Biochemist: The target is the copper chaperone PCu(A)C from Neisseriaceae.

Target sequence: MKKTVFTLAAALLCNMAMAQGIETSEVYARPTVEGMHASGVFLNFNNTDKQNDKLIGAEVDAKLATAQIHNHINENGVMKMREVKGGVDLPAGQTQAFKPGSYHIMLMNLQKTLKVGDTFPLTLKFERNKPQTVTVTVKEMGHMAGHQHGKHEHKH

Starting minibinder: MLRIKFDPDNPWSYLTEAVRKLRGDGVRREGDEIVIPLSSDPEEREKIYKELREPLKEVLREKYKNVPDAVVDSIVSELRGIVDKL

Modelled complex:
């Protein structure tokens, strides 16, 4: 009896703790070498709310870099990165991917070399939800094992 | 063909533009720029991205020391994302 009640209560508490509105996953940054002054951060946003939200800001320690939300845009046959000043929609019940060639968080004026395995905090600001701080891991591009973007992604 | 010009201080801040059809079917380097074929065939695009690695390494080695494969692969991955949208 008591064990059954405890199990149900624990399950409910875990579900409530997991339901934080905007969930993030696969948070990583591109590695760099000394002398490179920019990198990118990629992740997924899963909006578990019943209301739309919007990513309106991203920050890292100012001693590390300046962060901006960017996208790749085609301007009459010329591809270029552009800051997304109006924020990025996070539709209710959907996942918005930030991935190479699409939306990403640009790190500018990078003050430290990012080596594979390094970590740093990133603070994400939303229109509706409270800000979140997530851990970014610097890792090699191209997901391995169990990842597939429809084909073998690690062909080289 | 796409012509890719890298900022030598920030190789992820680059400009690409379509150029007129050039002779040859492969990726090639022209000074500090790289020219790649455009293709709608996914298998041909994968071959192009594989061919891109060595010219990209060469451009990067002229500016930076000890460029790891992970850095080269991250740039190729970003270019893949852009080209696949064209």
């Amino acid at each position: 009896m008591k064990k059954t009640v405890f199990t149900l209560a624990a399950a409910l508490l875990c579900n409530m703790a997991m339901a934080q509105g905007i969930e993030t996953s696969e948070v990583y940054a591109r590695p760099t070498v000394e002398g490179m002054h920019a990198s990118g951060v990629f992740l997924n946003f899963n909006n578990t709310d019943k209301q739309n939200d919007k990513l309106i800001g991203a920050e890292v320690d100012a001693k590390l870099a300046t962060a901006q939300i960017h996208n790749h845009i085609n301007e009459n046959g010329v591809m270029k990165m552009r800051e997304v000043k109006g924020g990025v929609d996070l539709p209710a019940g959907q996942t918005q991917a930030f991935k190479p060639g699409s939306y990403h968080i640009m790190l500018m004026n990078l003050q430290k070399t990012l080596k594979v395995g390094d970590t740093f905090p990133l603070t994400l600001k939303f229109e509706r939800n409270k800000p979140q701080t997530v851990t970014v891991t610097v890792k090699e591009m191209g997901h391995m094992a169990g990842h597939q973007h429809g084909k073998h992604e690690h062909k080289h | 063909m796409l012509r890719i010009k890298f900022d030598p201080d920030n190789p992820w801040s680059y400009l690409t533009e379509a150029v007129r059809k050039l002779r040859g079917d492969g990726v090639r380097r022209e000074g500090d720029e790289i020219v790649i074929p455009l293709s709608s065939d996914p298998e041909e695009r994968e071959k192009i991205y594989k061919e891109l690695r060595e010219p990209l390494k060469e451009v990067l080695r002229e500016k930076y020391k000890n460029v790891p494969d992970a850095v080269v692969d991250s740039i190729v991955s970003e270019l893949r994302g852009i080209v696949d949208k064209l």

Structural biologist: All the structures and effects we discuss come from computation and have not been checked by experiment.

Biochemist: The first step puts W12M and V67W into the binder. What happens?

Structural biologist: W12, in the binder's first helix, rests against target R30, T32 and M36, while V67, in a loop, grazes target V33. Predicted binding is sharply reduced, and the starting design remains our template. The variant finds no reliable placement. Losing a broad aromatic surface or crowding the loop could each be responsible.

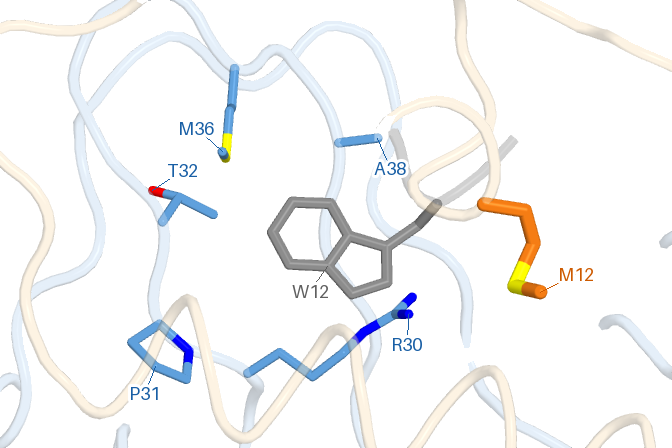
W12M overlaid on the starting pose near R30, T32 and M36, with the old side chain gray, the new one orange and target residues blue. In every panel, a dashed line is a polar contact in that particular model; a bond that most other predictions lack is treated as absent in the text.

Biochemist: What about D9Q with S77V?

Structural biologist: Loop residue D9 brushes target H37, and S77, in the third helix, touches target M141. Predicted binding is improved, making this the template. The binder shifts: Q9 skims target A38, V77 meets target P100, M141 and G142, and binder K5 gains a backbone hydrogen bond to target M79. Valine plausibly suits that nonpolar patch better than serine, though the substitutions aren't separated.

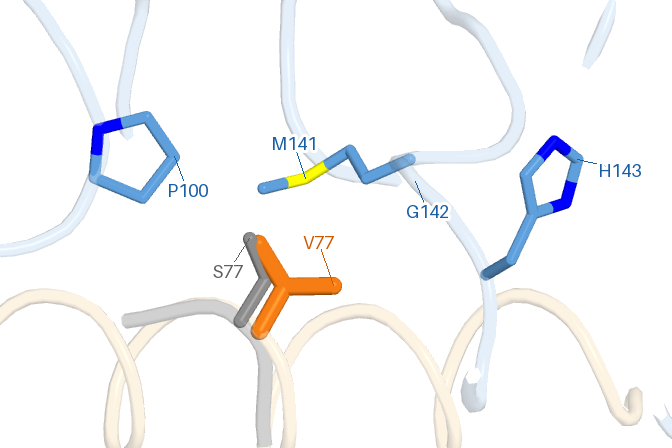
S77V beside target P100, M141 and G142.

Biochemist: And E33L with P68R?

Structural biologist: E33, on the third strand, lies against target V78, and loop residue P68 against target V33. This is a poorer predicted binder, so we keep the template. L33 still touches V78, but R68 has no lasting partner. Proline's compact, rigid ring may fit against valine better than a flexible, charged chain.

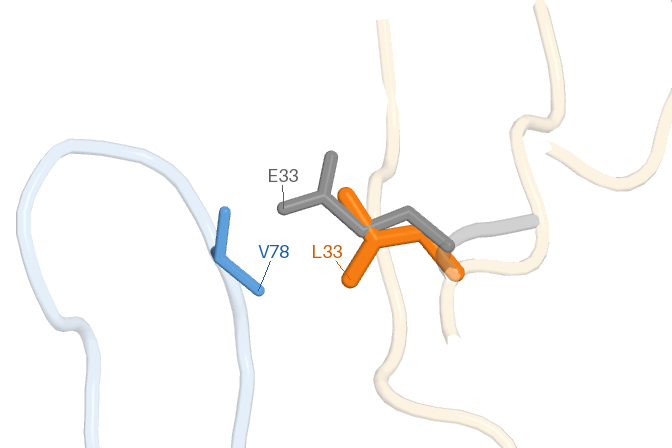
E33L beside target V78.

Biochemist: How do A70R and V77L fare?

Structural biologist: Both are in the third helix, A70 against target E140 and V77 against target P100, M141 and G142. The pair is expected to hurt badly and is dropped. R70 reaches target V116 and forms a salt bridge with E140, L77 loses G142, and binder W12 gains target H72. Larger side chains may seat the helix poorly despite the attractive charge pair.

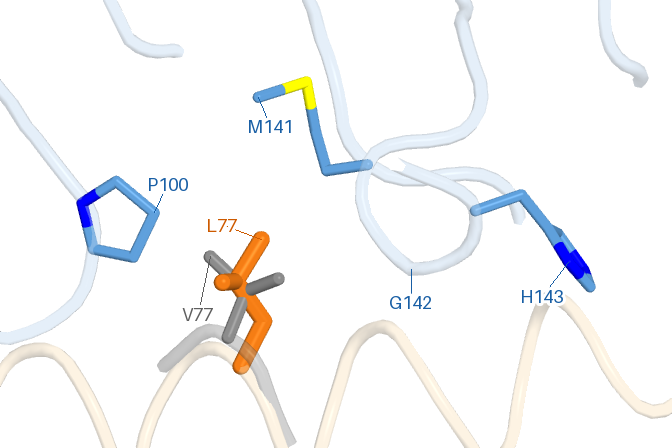
V77L near target P100, M141 and G142.

Biochemist: What do K85M and L86Q do?

Structural biologist: At the binder's C-terminus, K85 contacts target S102 and L86 contacts target M79. Predicted binding is essentially unchanged, and the template stands. M85 touches target G101 and S102, and Q86 retains M79, although binder E78 loses its hydrogen bond to target H72. This end seems tolerant of long, uncharged replacements.

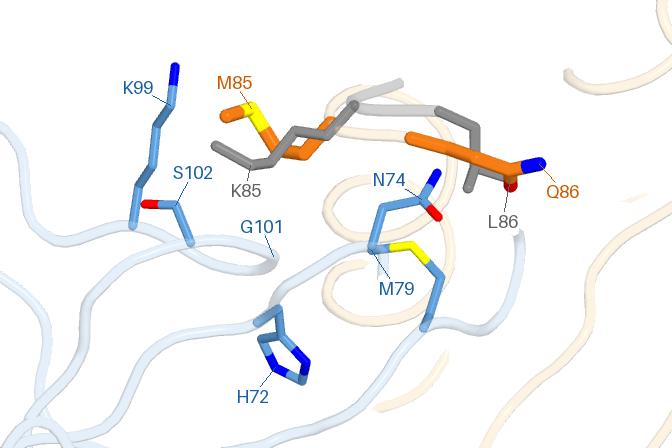
K85M and L86Q near target M79, G101 and S102.

Biochemist: What about K5E and R80Q?

Structural biologist: K5, on the first strand, hydrogen-bonds through its backbone to target M79 and lies against the similarly charged target K80. Binder R80, in the third helix, has no persistent contact. The combination is computed to be favorable and becomes the template. E5 keeps both contacts and adds a salt bridge to target R82, while Q80 stays unengaged. Replacing repulsion with attraction is the likely reason, though Q80 could contribute indirectly.

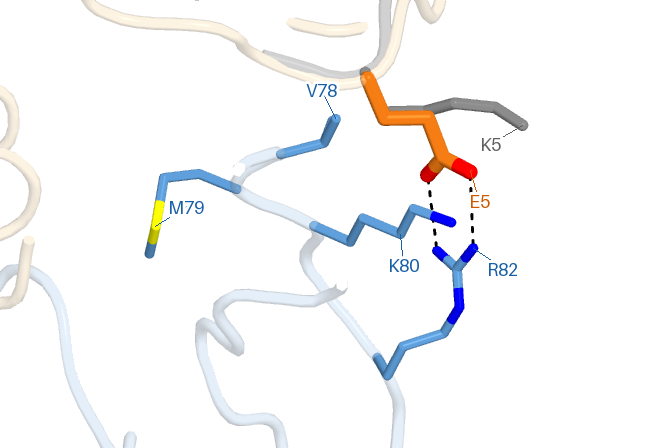
K5E beside target M79, K80 and R82.

Biochemist: And I4L together with E33I?

Structural biologist: On the binder's strands, I4 lightly touches target V78 and M79, and E33 leans on V78. Predicted binding stays about level, so neither is adopted. L4 settles against M79, and I33 maintains the V78 contact. Position 33 apparently needs no charge to make that contact.

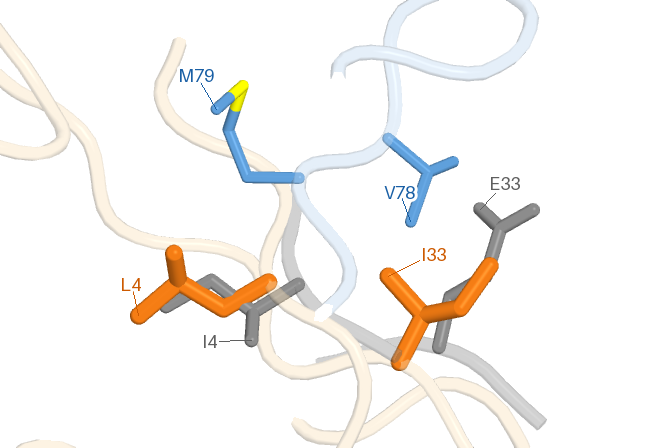
I4L and E33I beside target V78 and M79.

Biochemist: How about E33K with A70P?

Structural biologist: E33 adjoins target V78, and A70 now just skims target P31, V116 and E140. The result is a much poorer predicted binder, which we discard. K33 still meets V78, and P70 contacts V116 and E140, so the contacts explain little. Proline might distort the helix, or lysine might be unwelcome near the target's basic strand.

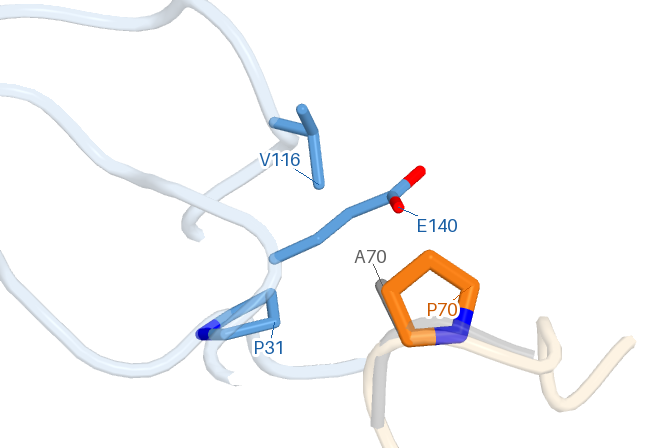
A70P near target P31, V116 and E140.

Biochemist: What comes of N10P and W12Y?

Structural biologist: N10, in the loop before the first helix, has no regular partner, and W12 sits against target H72 in this template. Predicted binding is improved, and both carry forward. Y12 contacts target H72, M79 and K80, hydrogen-bonding to H72 and the K80 backbone. Binder S74 also gains target P31 and a hydrogen bond to the target M141 backbone. Tyrosine's ring and hydroxyl seem well matched to this site, while P10, still without a partner, may stiffen the loop.

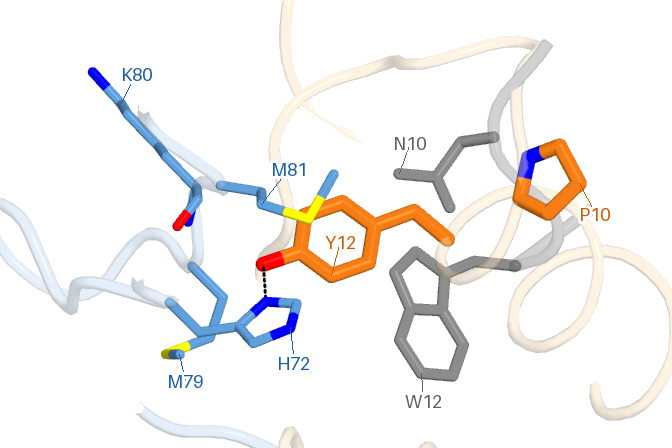
W12Y and N10P near target H72, M79 and K80.

Biochemist: What if we make Y12F and L60F?

Structural biologist: Y12 has those contacts with target H72, M79 and K80, and L60, in the second helix, grazes target M36. This is computed to be strongly unfavorable, so the template is retained. The binder repositions, with F60 against M36 and F12 lacking any stable contact. Binder I4 and S74 lose contacts too. The missing hydroxyl is a plausible cause, but added bulk at 60 could also displace the binder.

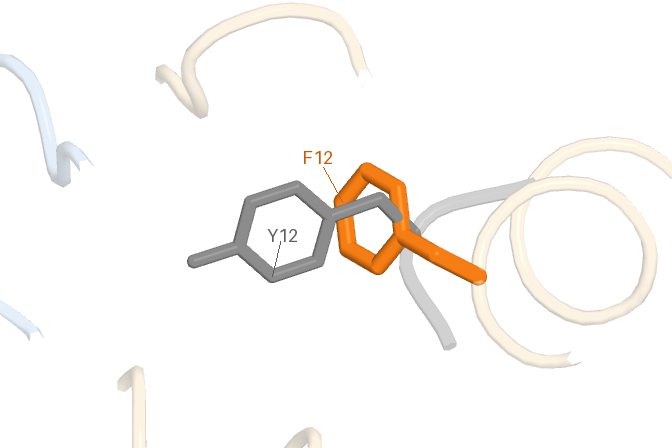
Y12F, with the template laid onto the variant's pose and no target residue drawn.

Biochemist: And I4V with A70S?

Structural biologist: I4 rests on target M79, and A70 on target E140. Predicted binding falls steeply, and we reject the pair. V4 hardly reaches M79, while S70 stays on E140. Binder Y12 and S74 lose their hydrogen bonds to the target backbone. Valine may be too short, and serine is less helix-friendly than alanine.

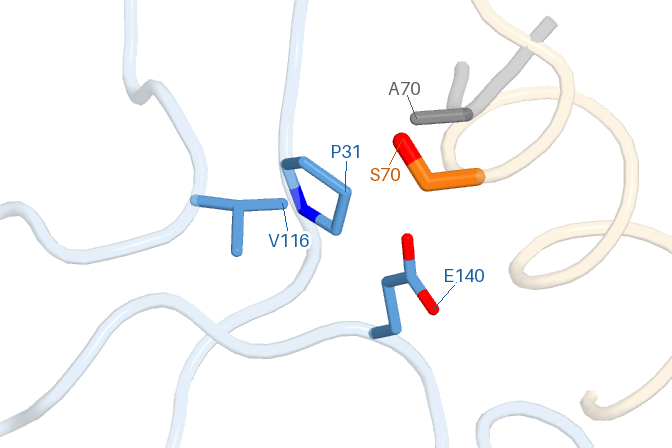
A70S near target P31, V116 and E140.

Biochemist: Where do V77S and K85E lead?

Structural biologist: V77 covers target P100 and M141, while K85 touches target M79 and hydrogen-bonds to the target H72 backbone. They are expected to hurt, leaving the template in place. S77 keeps only M141, and E85 turns to target G101 and a salt bridge with target K99. Binder I4 and Y12 lose M79, and Y12 its bond to target K80. The new charge pair probably cannot repay those losses.

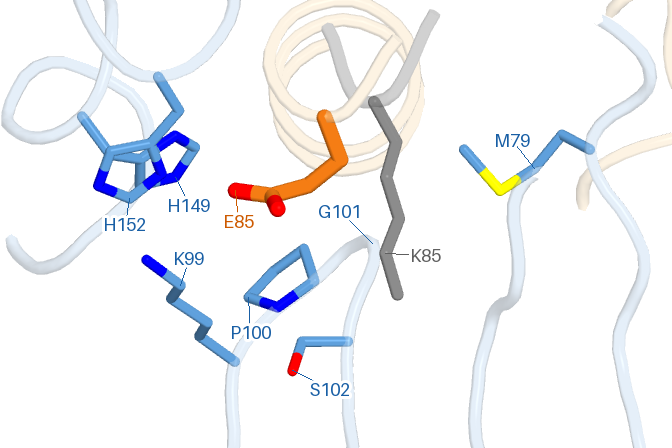
K85E near target M79, K99 and G101.

Biochemist: Suppose V77S is paired with Y12W?

Structural biologist: V77 again starts on target P100 and M141, and Y12 on target H72, M79 and K80. Predicted binding is greatly reduced, and neither is kept. W12 only brushes H72, while S77 trades its packing for a hydrogen bond to the target G142 backbone. Binder E78 and K85 gain contacts, but I4 and S74 lose some. The drop exceeds the previous step's, suggesting that tryptophan replaces tyrosine poorly.

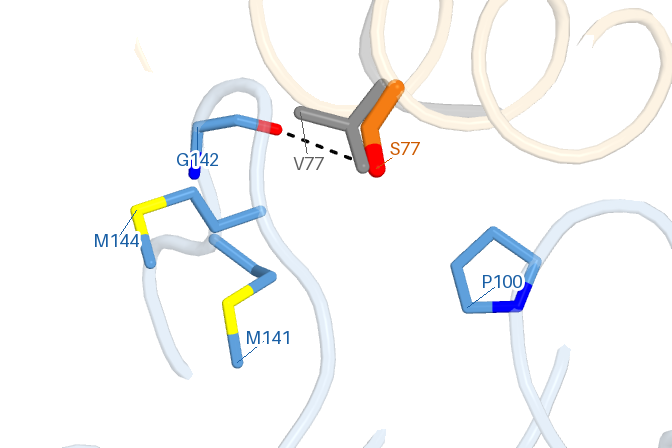
V77S near target P100, M141 and G142.

Biochemist: What about E5T and A70V?

Structural biologist: E5 engages target M79, K80 and R82, and A70 touches target E140. This variant is a far poorer predicted binder and is set aside. The pose changes: T5 has no consistent contact, V70 lands on target H37, M108 and N109, and binder I4 and Y12 leave M79. Losing the salt bridge may loosen the strand, or branched valine may unsettle the helix.

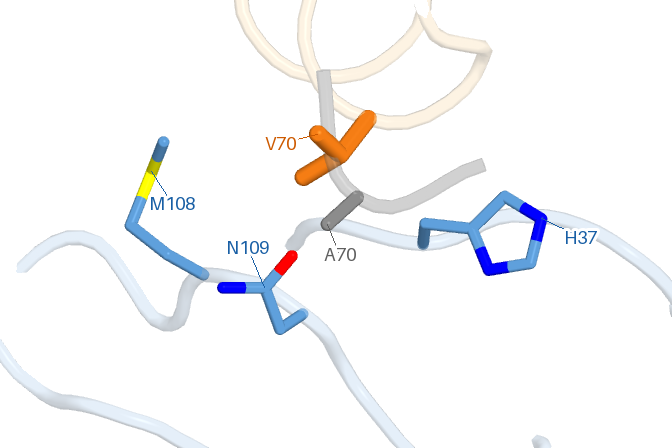
A70V near target H37, M108 and N109, with the template laid onto the variant's pose.

Biochemist: And E5A with S74M?

Structural biologist: E5 makes the salt bridge to target R82. S74, in the third helix, nestles among target R30, P31 and M141, hydrogen-bonding to the M141 backbone. The pair is computed to be very unfavorable, so the template holds. A5 retains M79 and K80 but loses the bridge, M74 loses P31 and the hydrogen bond, and binder I4 leaves M79. Either lost polar interaction could matter.

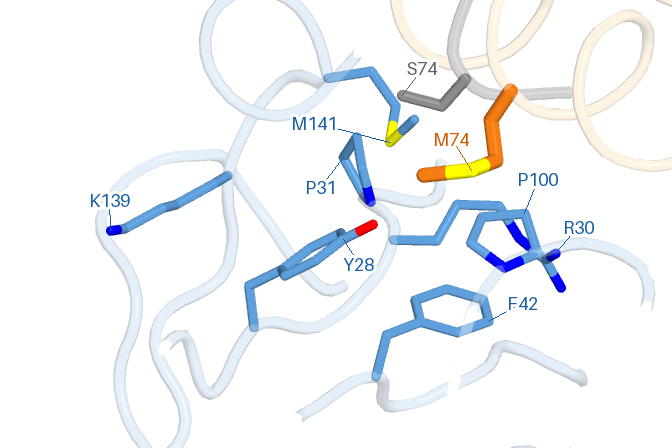
S74M near target R30, P31 and M141.

Biochemist: How do E78Y and K85I turn out?

Structural biologist: E78, in the third helix, forms a salt bridge with target R30, and K85 contacts target M79 and the H72 backbone. Predicted binding is heavily reduced, and we stay with the template. Y78 instead packs against and hydrogen-bonds to H72, I85 keeps only M79, and binder S74 loses its bond to target M141. Leaving R30 without its acidic partner may be costly, though the substitutions aren't separated.

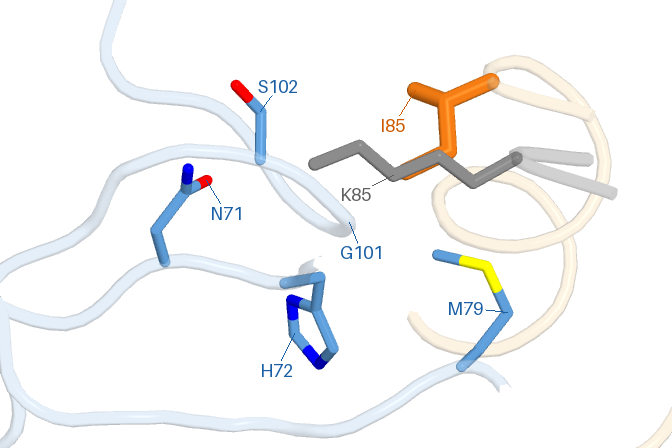
K85I near target H72 and M79.

Biochemist: What about R3Q and S74D?

Structural biologist: R3, on the first strand, touches target V78 and bonds backbone to backbone with target M79. S74 sits among target R30, P31 and M141. These are expected to hurt severely and are not adopted. No dependable pose emerges, so contacts can't explain it. Aspartate may be hard to bury near a backbone carbonyl and target E140.

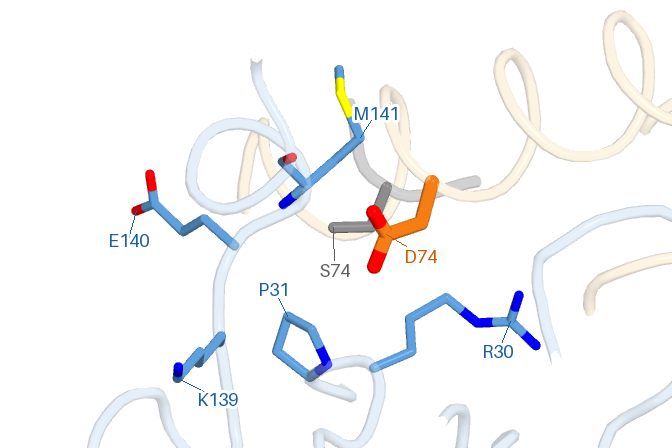
S74D near target R30, P31, E140 and M141.

Biochemist: Which design is best overall?

Structural biologist: The template carrying K5E, D9Q, N10P, W12Y, S77V and R80Q. It is a much better predicted binder than the start, with a confidently modelled interface.

Its sequence: MLRIEFDPQPPYSYLTEAVRKLRGDGVRREGDEIVIPLSSDPEEREKIYKELREPLKEVLREKYKNVPDAVVDSIVVELQGIVDKL

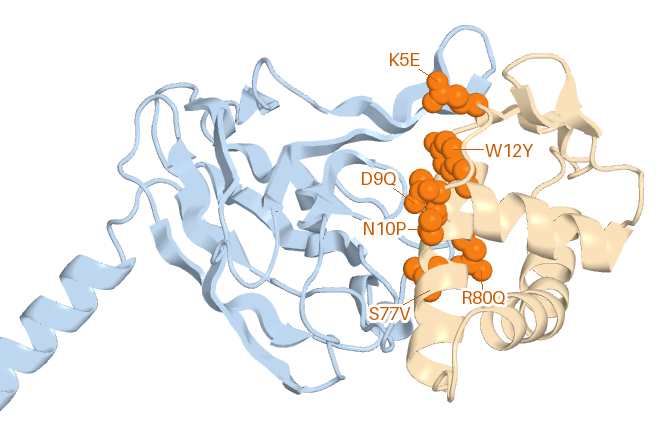
The final complex, with the target pale blue, the binder pale orange and side chains that differ from the start as orange spheres.

Biochemist: So what does this target want?

Structural biologist: The predictions favor a binder strand paired with the target backbone at M79, with isoleucine or leucine at position 4 and glutamate at 5 facing target K80 and R82. They favor tyrosine at 12, packing and hydrogen-bonding at target H72 and K80. Binder Y64, P68 and V71 cover the target loop around V33. The third helix does best with alanine at 70, a small hydrogen-bonding serine at 74, valine at 77 against target P100 and M141, and glutamate at 78 opposite target R30. Binder I82, K85 and L86 gather around target M79.

Positions 33, 85 and 86 tolerate some changes. The predictions argue against enlarging 70, 74 or 77, making 77 polar, shortening 4, or removing the acid at 5 or the hydroxyl at 12. Because substitutions come in pairs, these individual preferences remain inferences.